# Fitting a nanobody to an HxlR-type helix-turn-helix protein

How can a binder cover greasy side chains while satisfying the charges around them? That is the problem posed by this HxlR-type helix-turn-helix domain protein from a Thermoplasmata archaeon, whose helices set leucine, phenylalanine and methionine among arginines, lysines and glutamates. Every structure and effect described here is predicted, and none is measured.

Target sequence: MKTARALPGSPPCDFEATFELLGQKHVLVILRALLEKSPRRFNELQESVSVNTATLSDRLKRLENLGIIQRRALAVAPRRIEYRLTPMGRDLLKIFRTMMEWRRKYSAGTASRERMSRTRARPSPG

Starting nanobody: EVQLVESGGGVVQPGGSLRLSCVASRIDVSLTFMAWYRQTPGNQRDWLATISLGGGTSYADSVKGRFTVSRDNAKNTVYLQMNSLRPEDTALYYCRDQVNDYWGQGTLVTVSS

Computed backbone of the complex, before any changes:
């Protein structure tokens, strides 16, 4: 992992590692997939995120190391591994809310969307 | 306390349609991930659909193309529009705040002739 130089008065290194992880490609969409349905198996996440095996494995390991997700090996045959958000991970909903508020504030027509959207269908789902 | 109250269940013939409603109190449905599940006797609750913060939706393969989840933020209500109903859709249907793990009490849907 490439570490950035800490500025004077900066938070501890775990804040910087968290910031770096959340900024990596696929990490936020993996977390969104787990907010949509939890638990999920590896293959379910891979299909939902459209990401190669090595990248997904790396991202999940990093998220697990930070306590954001939990990996559980079920004692069945064949062995099943599931991933779920921890309570710490579920709190990331607050970050997603802020992102949506920011997007809504700066999207075209945000201030008048209530009146205009009442004459049309709901915005397209993703 | 958070409450989720489902309604709109009933008896319908195969091929018919129903719209389920989930009215929430003490949470804002637009600020979380809201989901629908169903359960048949002796089985676990099966995930069906989720509507996200931005209105994006996702569906289980078993209901894609037949079920649509939507939301009316002004009424703090989530809907499940169920079309082309089949006998195997007979179940108790639950609304859930997926993130905070609140469940409604369920509404019964019976698909039979």
């Amino acid at each position: 992992m490439k570490t950035a130089r800490a500025l004077p008065g900066s938070p501890p290194c775990d804040f910087e590692a968290t910031f770096e992880l959340l900024g990596q490609k696929h990490v936020l969409v993996i977390l969104r997939a787990l907010l949509e349905k939890s638990p999920r198996r590896f293959n379910e996440l891979q299909e939902s995120v459209s990401v190669n095996t090595a990248t997904l494995s790396d991202r999940l390991k990093r998220l697990e190391n930070l306590g954001i997700i939990q990996r559980r090996a079920l004692a069945v045959a064949p062995r099943r591994i599931e991933y779920r958000l921890t309570p710490m991970g579920r709190d990331l909903l607050k970050i997603f809310r802020t992102m949506m508020e920011w997007r809504r504030k700066y999207s075209a027509g945000t201030a008048s969307r209530e009146r205009m959207s009442r004459t049309r269908a709901r915005p397209s789902p993703g | 306390e958070v409450q989720l109250v489902e309604s709109g269940g009933g008896v319908v013939q195969p091929g018919g349609s129903l719209r389920l409603s989930c009215v929430a109190s003490r949470i804002d449905v637009s600020l979380t991930f809201m989901a629908w599940y169903r359960q048949t006797p002796g089985n676990q609750r099966d995930w069906l659909a989720t509507i996200s913060l931005g209105g994006g939706t996702s569906y289980a393969d078993s209901v894609k193309g037949r079920f649509t989840v939507s939301r009316d933020n002004a009424k703090n209500t989530v809907y499940l529009q169920m079309n082309s109903l089949r006998p195997e859709d007979t179940a108790l249907y639950y609304c859930r705040d997926q993130v905070n793990d609140y469940w409604g009490q369920g509404t019964l849907v019976t698909v039979s002739s």

Residues are numbered sequentially along each chain, without an antibody scheme. Each step mutates the incumbent, the best binder so far, which stays in place unless a variant beats it.

## The loops facing target Leu35 and Glu36

Problem 1. Binder Gln98, in CDR3, rests against target Glu36 and hydrogen-bonds to its backbone. If the incumbent acquires Gln98→Leu, which way would binding move?

Solution. Downward, the prediction says, and no reliable pose emerges. Leucine is similar in size but lacks the amide, so the lost hydrogen bond is a likely cause.

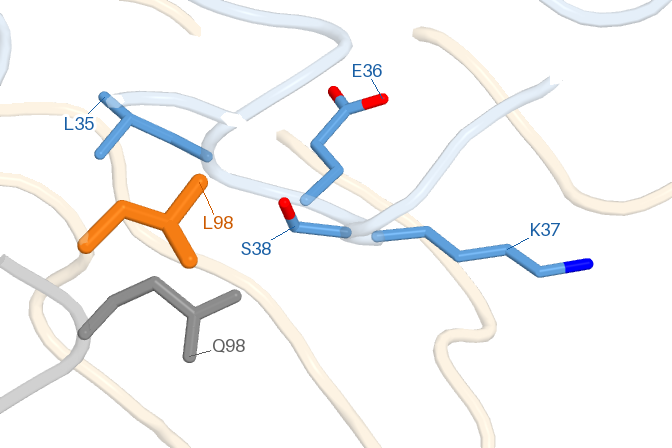
Gln98→Leu beside target Leu35, Glu36 and Lys37, with the old side chain gray, the new one orange and the target blue. Dashes in these pictures mark polar contacts in a single prediction; the text counts only contacts that most of the models share.

Problem 2. Binder Leu53, in CDR2, lies against target Leu93, Phe96, Arg97 and Met100, and its backbone bonds to target Arg104. Could Leu53→Trp cost some grip?

Solution. No, the predicted grip stays about the same. The pose shifts, placing tryptophan against target Leu35, Phe96 and Met100. Binder Ser30 gains a bond to target Arg104 while binder Phe33 and Val99 leave target Leu93, so gains and losses may cancel.

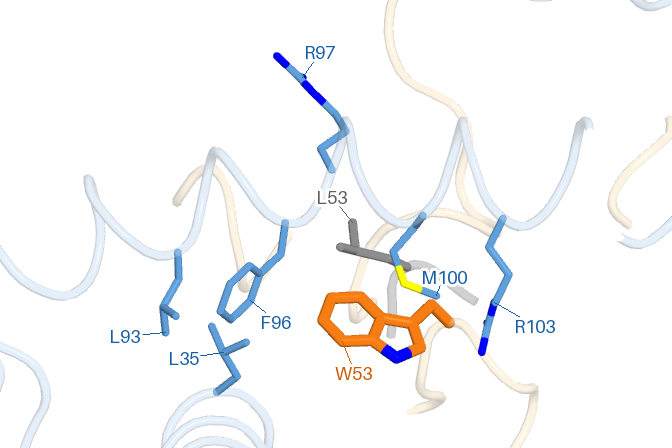
Leu53→Trp with target Leu35, Phe96 and Met100.

Problem 3. Binder Gly56, in CDR2, has no lasting target contact. Would Gly56→Ala be preferred over the incumbent?

Solution. No, neither is predicted to bind better. The added methyl only grazes target Arg32, probably burying too little surface to matter.

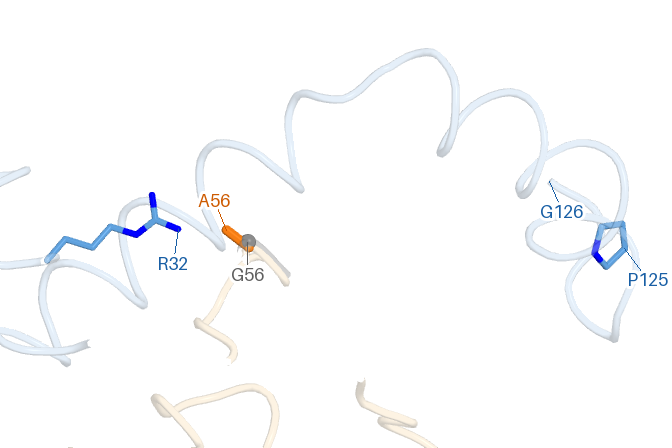
Gly56→Ala near target Arg32.

Problem 4. Binder Phe33, in CDR1, covers target Leu35, Glu36 and Leu93. Would you expect Phe33→Ser to destabilise the complex?

Solution. Yes, severely in the model, which finds no dependable pose. A small hydroxyl side chain presumably cannot replace a ring spanning two leucines.

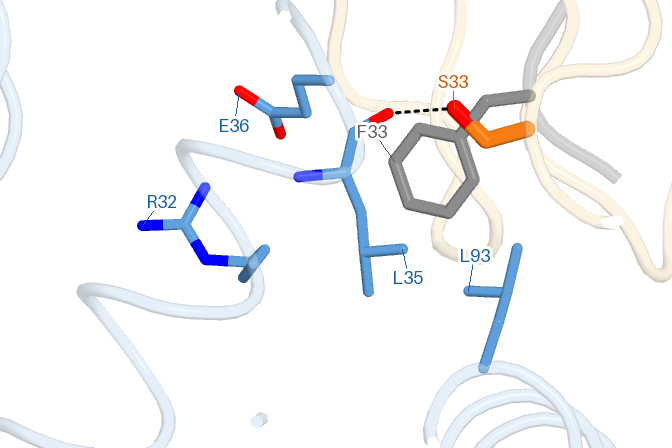
Phe33→Ser with target Leu35, Glu36 and Leu93.

Problem 5. Return to binder Gln98 and its bond to the target's Glu36 backbone. Which way would Gln98→Arg move binding?

Solution. Sharply downward, by prediction, with the pose unresolved. Arginine can donate hydrogen bonds, but it may be too long for this one, and it brings positive charge to an already basic site.

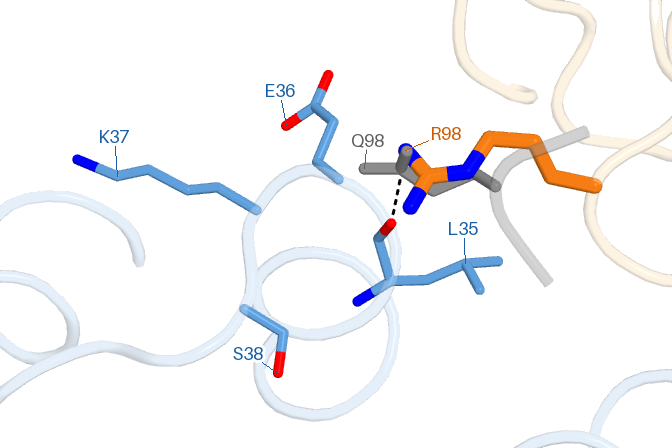
Gln98→Arg with target Leu35, Glu36 and Lys37.

## CDR2 and its neighbouring loops

Problem 6. In the binder, Thr50 bonds to the target's Glu36 backbone, Leu53 sits on the patch around target Phe96, and Gly54 brushes target Met100. Could Thr50→Glu + Leu53→Phe + Gly54→Val cost some grip?

Solution. Yes, the predicted grip loosens greatly, leaving no convincing pose. Glutamate may repel target Glu36, or the added bulk may crowd the loop. No single mutation can be blamed.

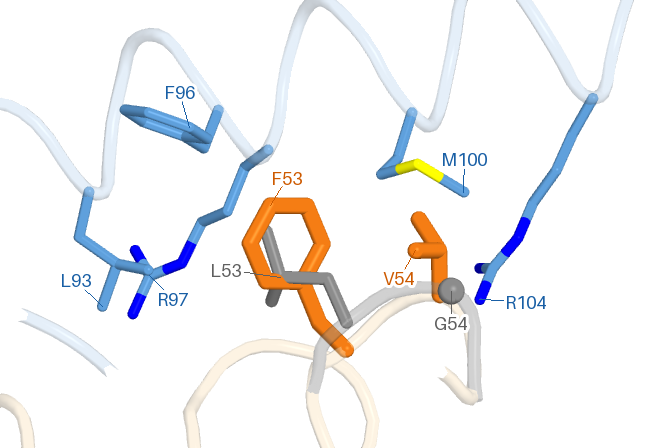
Leu53→Phe + Gly54→Val, laid onto the earlier pose, near target Phe96, Met100 and Arg104.

Problem 7. Binder Gly56 still lacks a steady partner. Would Gly56→Ser engage the target better than the incumbent?

Solution. No, they are predicted to bind about equally. Serine finds no regular partner either, suggesting that this position lies at the rim and accepts small residues.

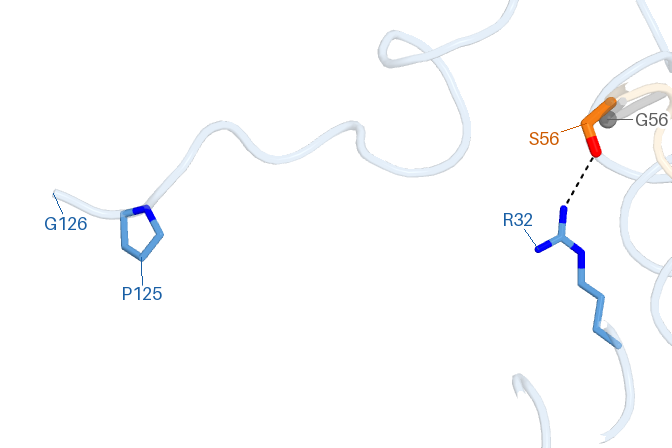
Gly56→Ser near target Arg32.

Problem 8. Binder Val29, in CDR1, makes no consistent target contact. Should Val29→Ile destabilise the complex?

Solution. Yes, the complex is likely destabilised, and its pose becomes uncertain. Target contacts do not explain this, though the extra carbon might disturb the loop's own packing.

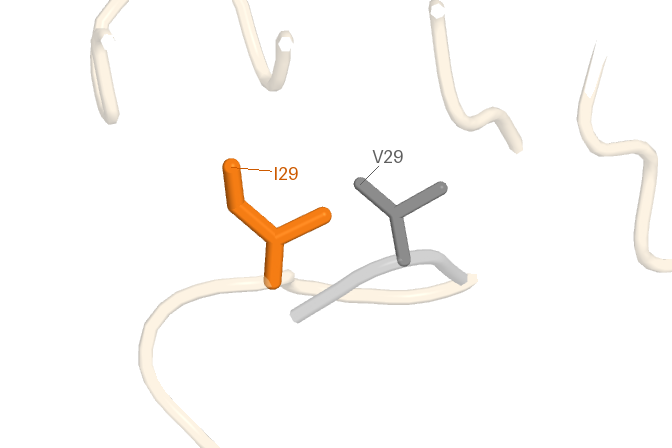
Val29→Ile, with no target residue close enough to draw.

Problem 9. Binder Thr32, in CDR1, just reaches target Leu93. Where would Thr32→Val take binding?

Solution. Downward, most likely, with no trustworthy pose. Valine keeps the shape but drops the hydroxyl, which may support the loop. So faint a contact offers little explanation.

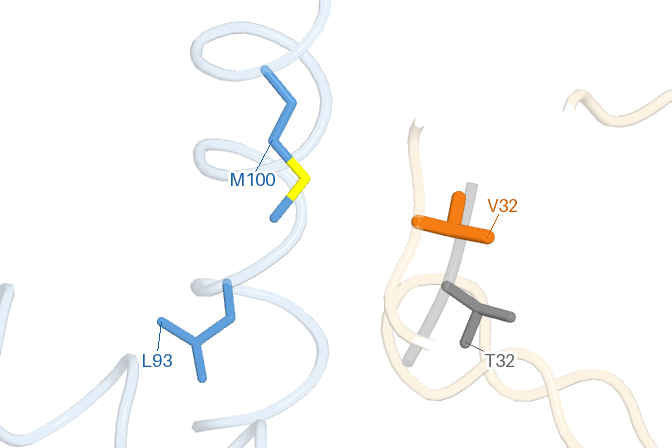
Thr32→Val near target Leu93 and Met100.

Problem 10. Binder Ser52, in CDR2, skims target Arg32. Could Ser52→Thr weaken the hold?

Solution. Yes, the modelled hold is far weaker, and no clear pose forms. The hydroxyl survives, so the added branch may be crowding a tight spot.

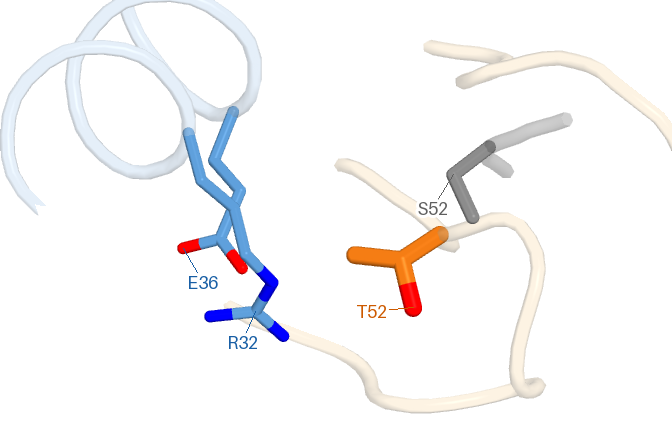
Ser52→Thr with target Arg32 and Glu36.

Problem 11. Binder Thr50 leans on target Glu36 and bonds to its backbone. Would Thr50→Gly be preferred?

Solution. No, the incumbent is predicted to bind far better, and the variant has no settled pose. Removing the side chain probably sacrifices both the bond and the packing.

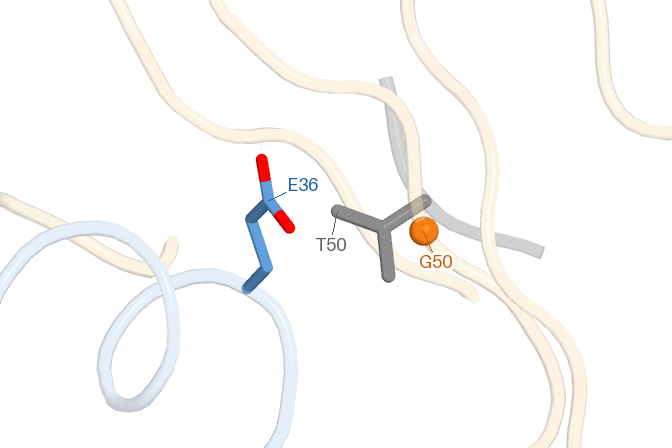
Thr50→Gly beside target Glu36.

## CDR3 and the helix bearing target Arg97

Problem 12. Binder Gln98 still bonds to the target's Glu36 backbone. Would you expect Gln98→Val to destabilise the complex?

Solution. Yes, heavily, according to the model, which cannot place the binder with confidence. Like leucine, valine offers no side-chain hydrogen bond.

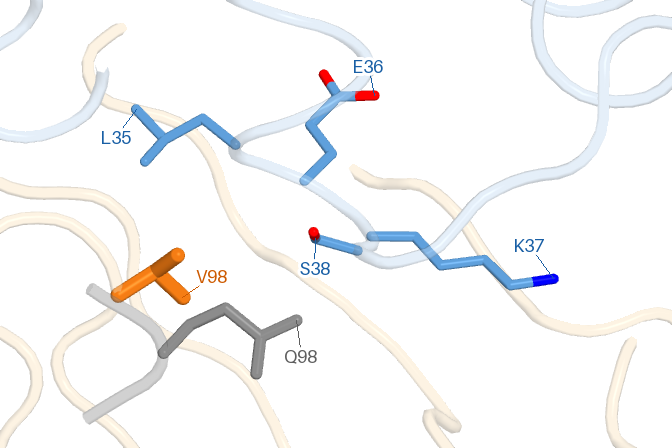
Gln98→Val with target Leu35, Glu36 and Lys37.

Problem 13. Binder Asn100, in CDR3, has no stable target contact. Which way would Asn100→Asp move binding?

Solution. Upward, by prediction, and this variant becomes the incumbent. Aspartate forms a salt bridge with target Arg97, the likely source of the gain. The pose also shifts: binder Asp28 and Ser30 engage target Arg104, and binder Leu31 meets target Met100. Some packing against target Arg90, Leu93 and Arg97 is lost.

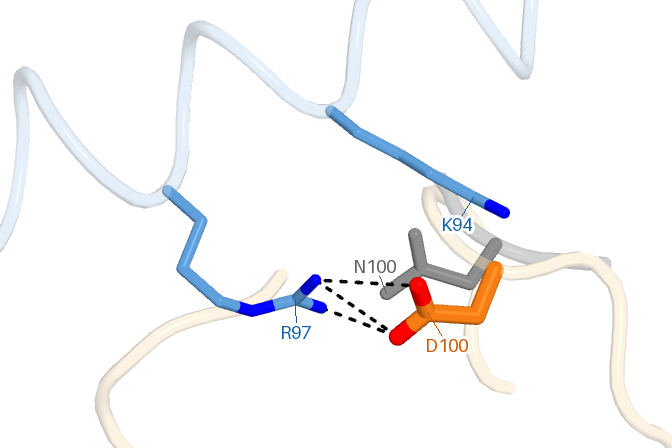
Asn100→Asp near target Lys94 and Arg97, with the old binder laid onto the new pose.

Problem 14. Binder Thr32 now grazes target Arg97. Could Thr32→Met cost some grip?

Solution. Yes, the predicted grip loosens, even though methionine settles against target Arg97. The contacts do not explain the loss, but valine also fared worse here, suggesting that threonine's hydroxyl matters.

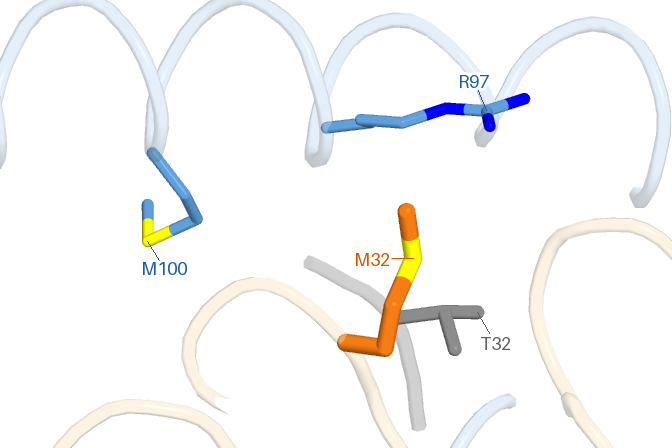
Thr32→Met with target Arg97 and Met100.

Problem 15. Binder Leu53 now rests on target Met100. Would Leu53→Lys be preferred?

Solution. No, the incumbent is expected to bind far better, and the variant's pose is in doubt. A positive charge probably suits neither the greasy patch nor the arginines around it.

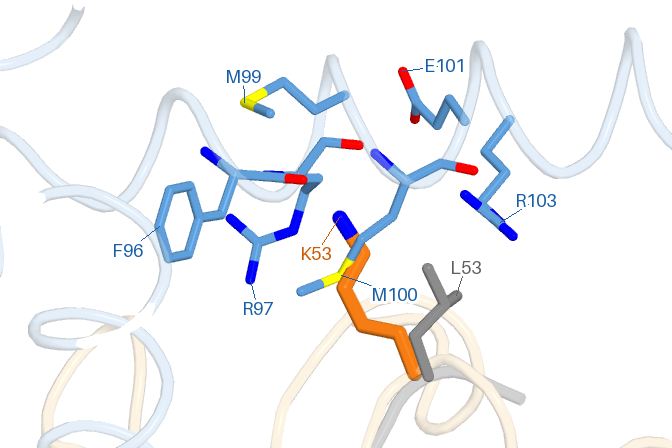
Leu53→Lys, laid onto the earlier pose, near target Phe96, Arg97 and Met100.

Problem 16. Binder Leu31, in CDR1, nestles against target Met100, Glu101 and Arg104, its backbone bonded to target Arg97. Should Leu31→Phe destabilise the complex?

Solution. Yes, the predicted destabilisation is large, and no credible pose remains. The rigid ring may be too broad for the space that leucine fills.

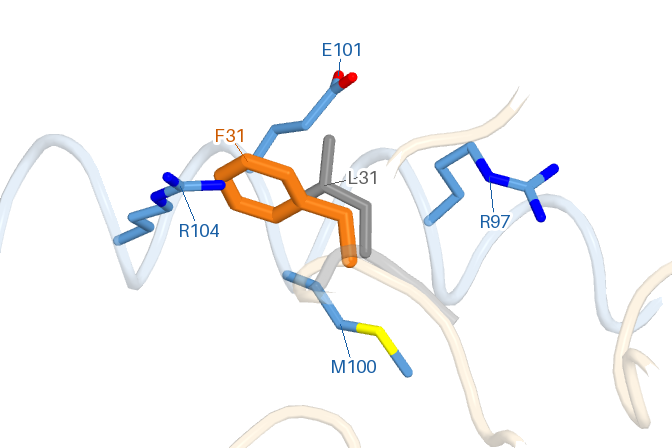
Leu31→Phe, laid onto the earlier pose, with target Arg97, Met100, Glu101 and Arg104.

Problem 17. Consider binder Leu53 on target Met100 again. Where would Leu53→Met take binding?

Solution. Upward, most likely, and the mutation joins Asp100 in the incumbent. Methionine reaches target Phe96 and Arg97 as well as Met100. Its flexible, uncharged chain seems to follow this surface without tryptophan's bulk or lysine's charge. Target Arg104 gains a bond to the backbone of binder Ser30, but loses its bridge to binder Asp28 and lies near the like-charged binder Arg71.

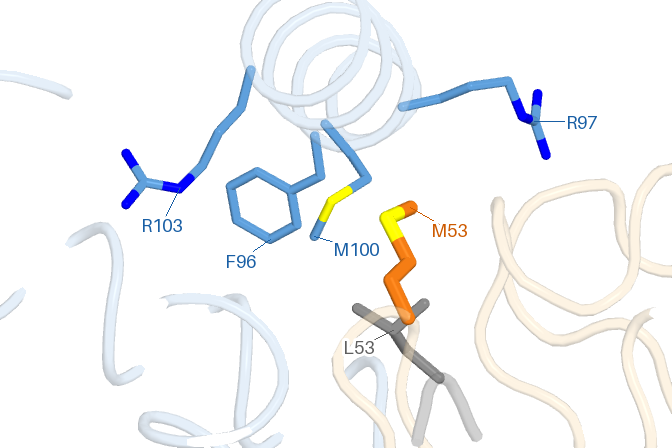
Leu53→Met with target Phe96, Arg97 and Met100.

## The contacts around target Leu35 and Arg90

Problem 18. Binder Gln98 now bonds to the backbones of target Leu35 and Glu36, and through its own backbone to target Arg90. Could Gln98→Val cost this incumbent some grip?

Solution. Yes, the predicted grip loosens, though this time a pose holds. Valine lies against target Leu35, and binder Asp101 gains a salt bridge with target Arg90. These apparently fail to repay the lost hydrogen bonds.

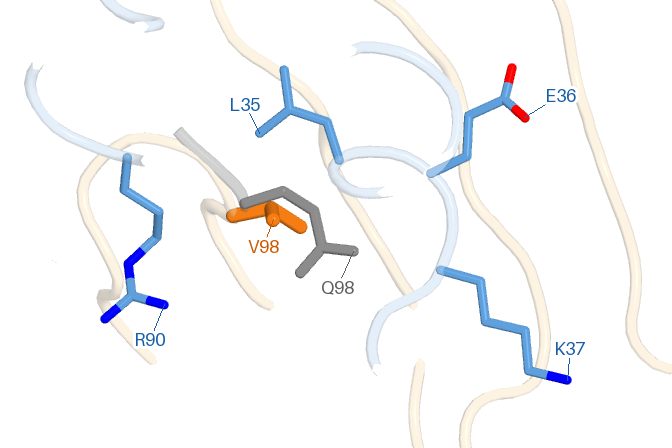
Gln98→Val with target Leu35, Glu36 and Arg90.

Problem 19. Binder Ser58, in CDR2, bonds to target Glu36, binder Gln98 holds the bonds just described, and binder Val99 touches target Leu35 and Lys94. Would Ser58→Asn + Gln98→Asn + Val99→Ile be preferred?

Solution. Yes, it is predicted to bind better and becomes the incumbent. Both asparagines keep their predecessors' hydrogen bonds, while isoleucine adds contact with target Arg97. More packing with the polar network intact is a plausible reason, but no one mutation can take the credit.

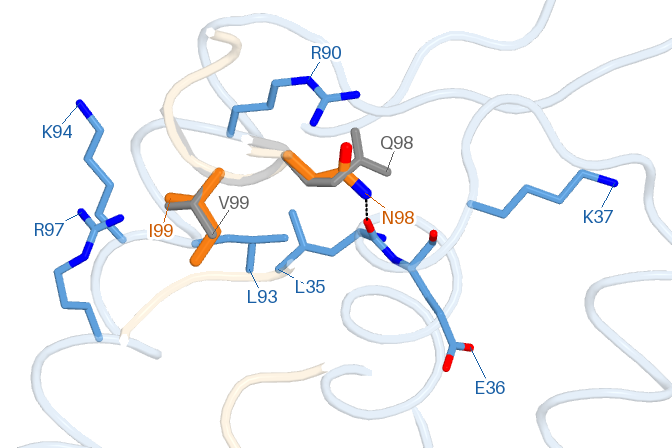
Gln98→Asn + Val99→Ile with target Leu35, Glu36, Arg90, Lys94 and Arg97.

## What the target asks of a binder

The best design overall carries Leu53→Met + Ser58→Asn + Gln98→Asn + Val99→Ile + Asn100→Asp. It is predicted to bind far better than the start, with a confidently modelled interface.

Its sequence: EVQLVESGGGVVQPGGSLRLSCVASRIDVSLTFMAWYRQTPGNQRDWLATISMGGGTNYADSVKGRFTVSRDNAKNTVYLQMNSLRPEDTALYYCRDNIDDYWGQGTLVTVSS

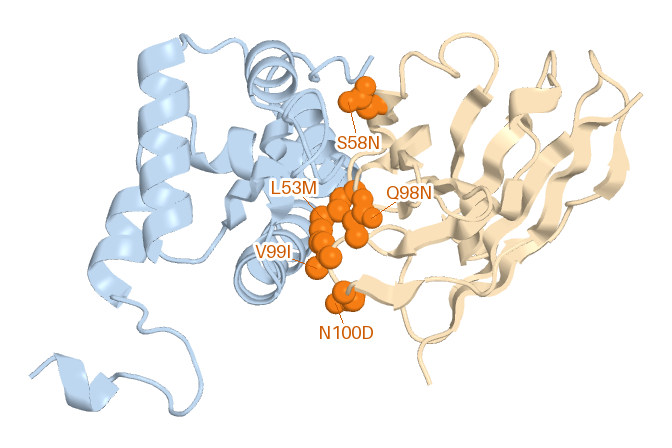
The whole complex, target pale blue and binder pale orange, with side chains that differ from the start as orange spheres.

Around target Leu35 and Glu36, the predictions favor hydrogen bonds to the backbone, supplied by an amide at binder position 98 and threonine at 50. They also favor the ring of binder Phe33 as a cover, with binder Asn58 and Ile99 contributing contacts on either side.

Along the target helix bearing Phe96, Arg97 and Met100, they favor nonpolar side chains that fit closely: leucine at binder position 31 and methionine at 53. An aspartate at binder position 100 answers the charge of target Arg97.

On the binder, the predictions argue against positive charge at 53 or 98, purely greasy residues at 98, and tiny ones at 33 or 50. They also discourage extra bulk at 29, 31 or 52 and nonpolar replacements for Thr32. Position 56 accepts alanine or serine without predicted gain.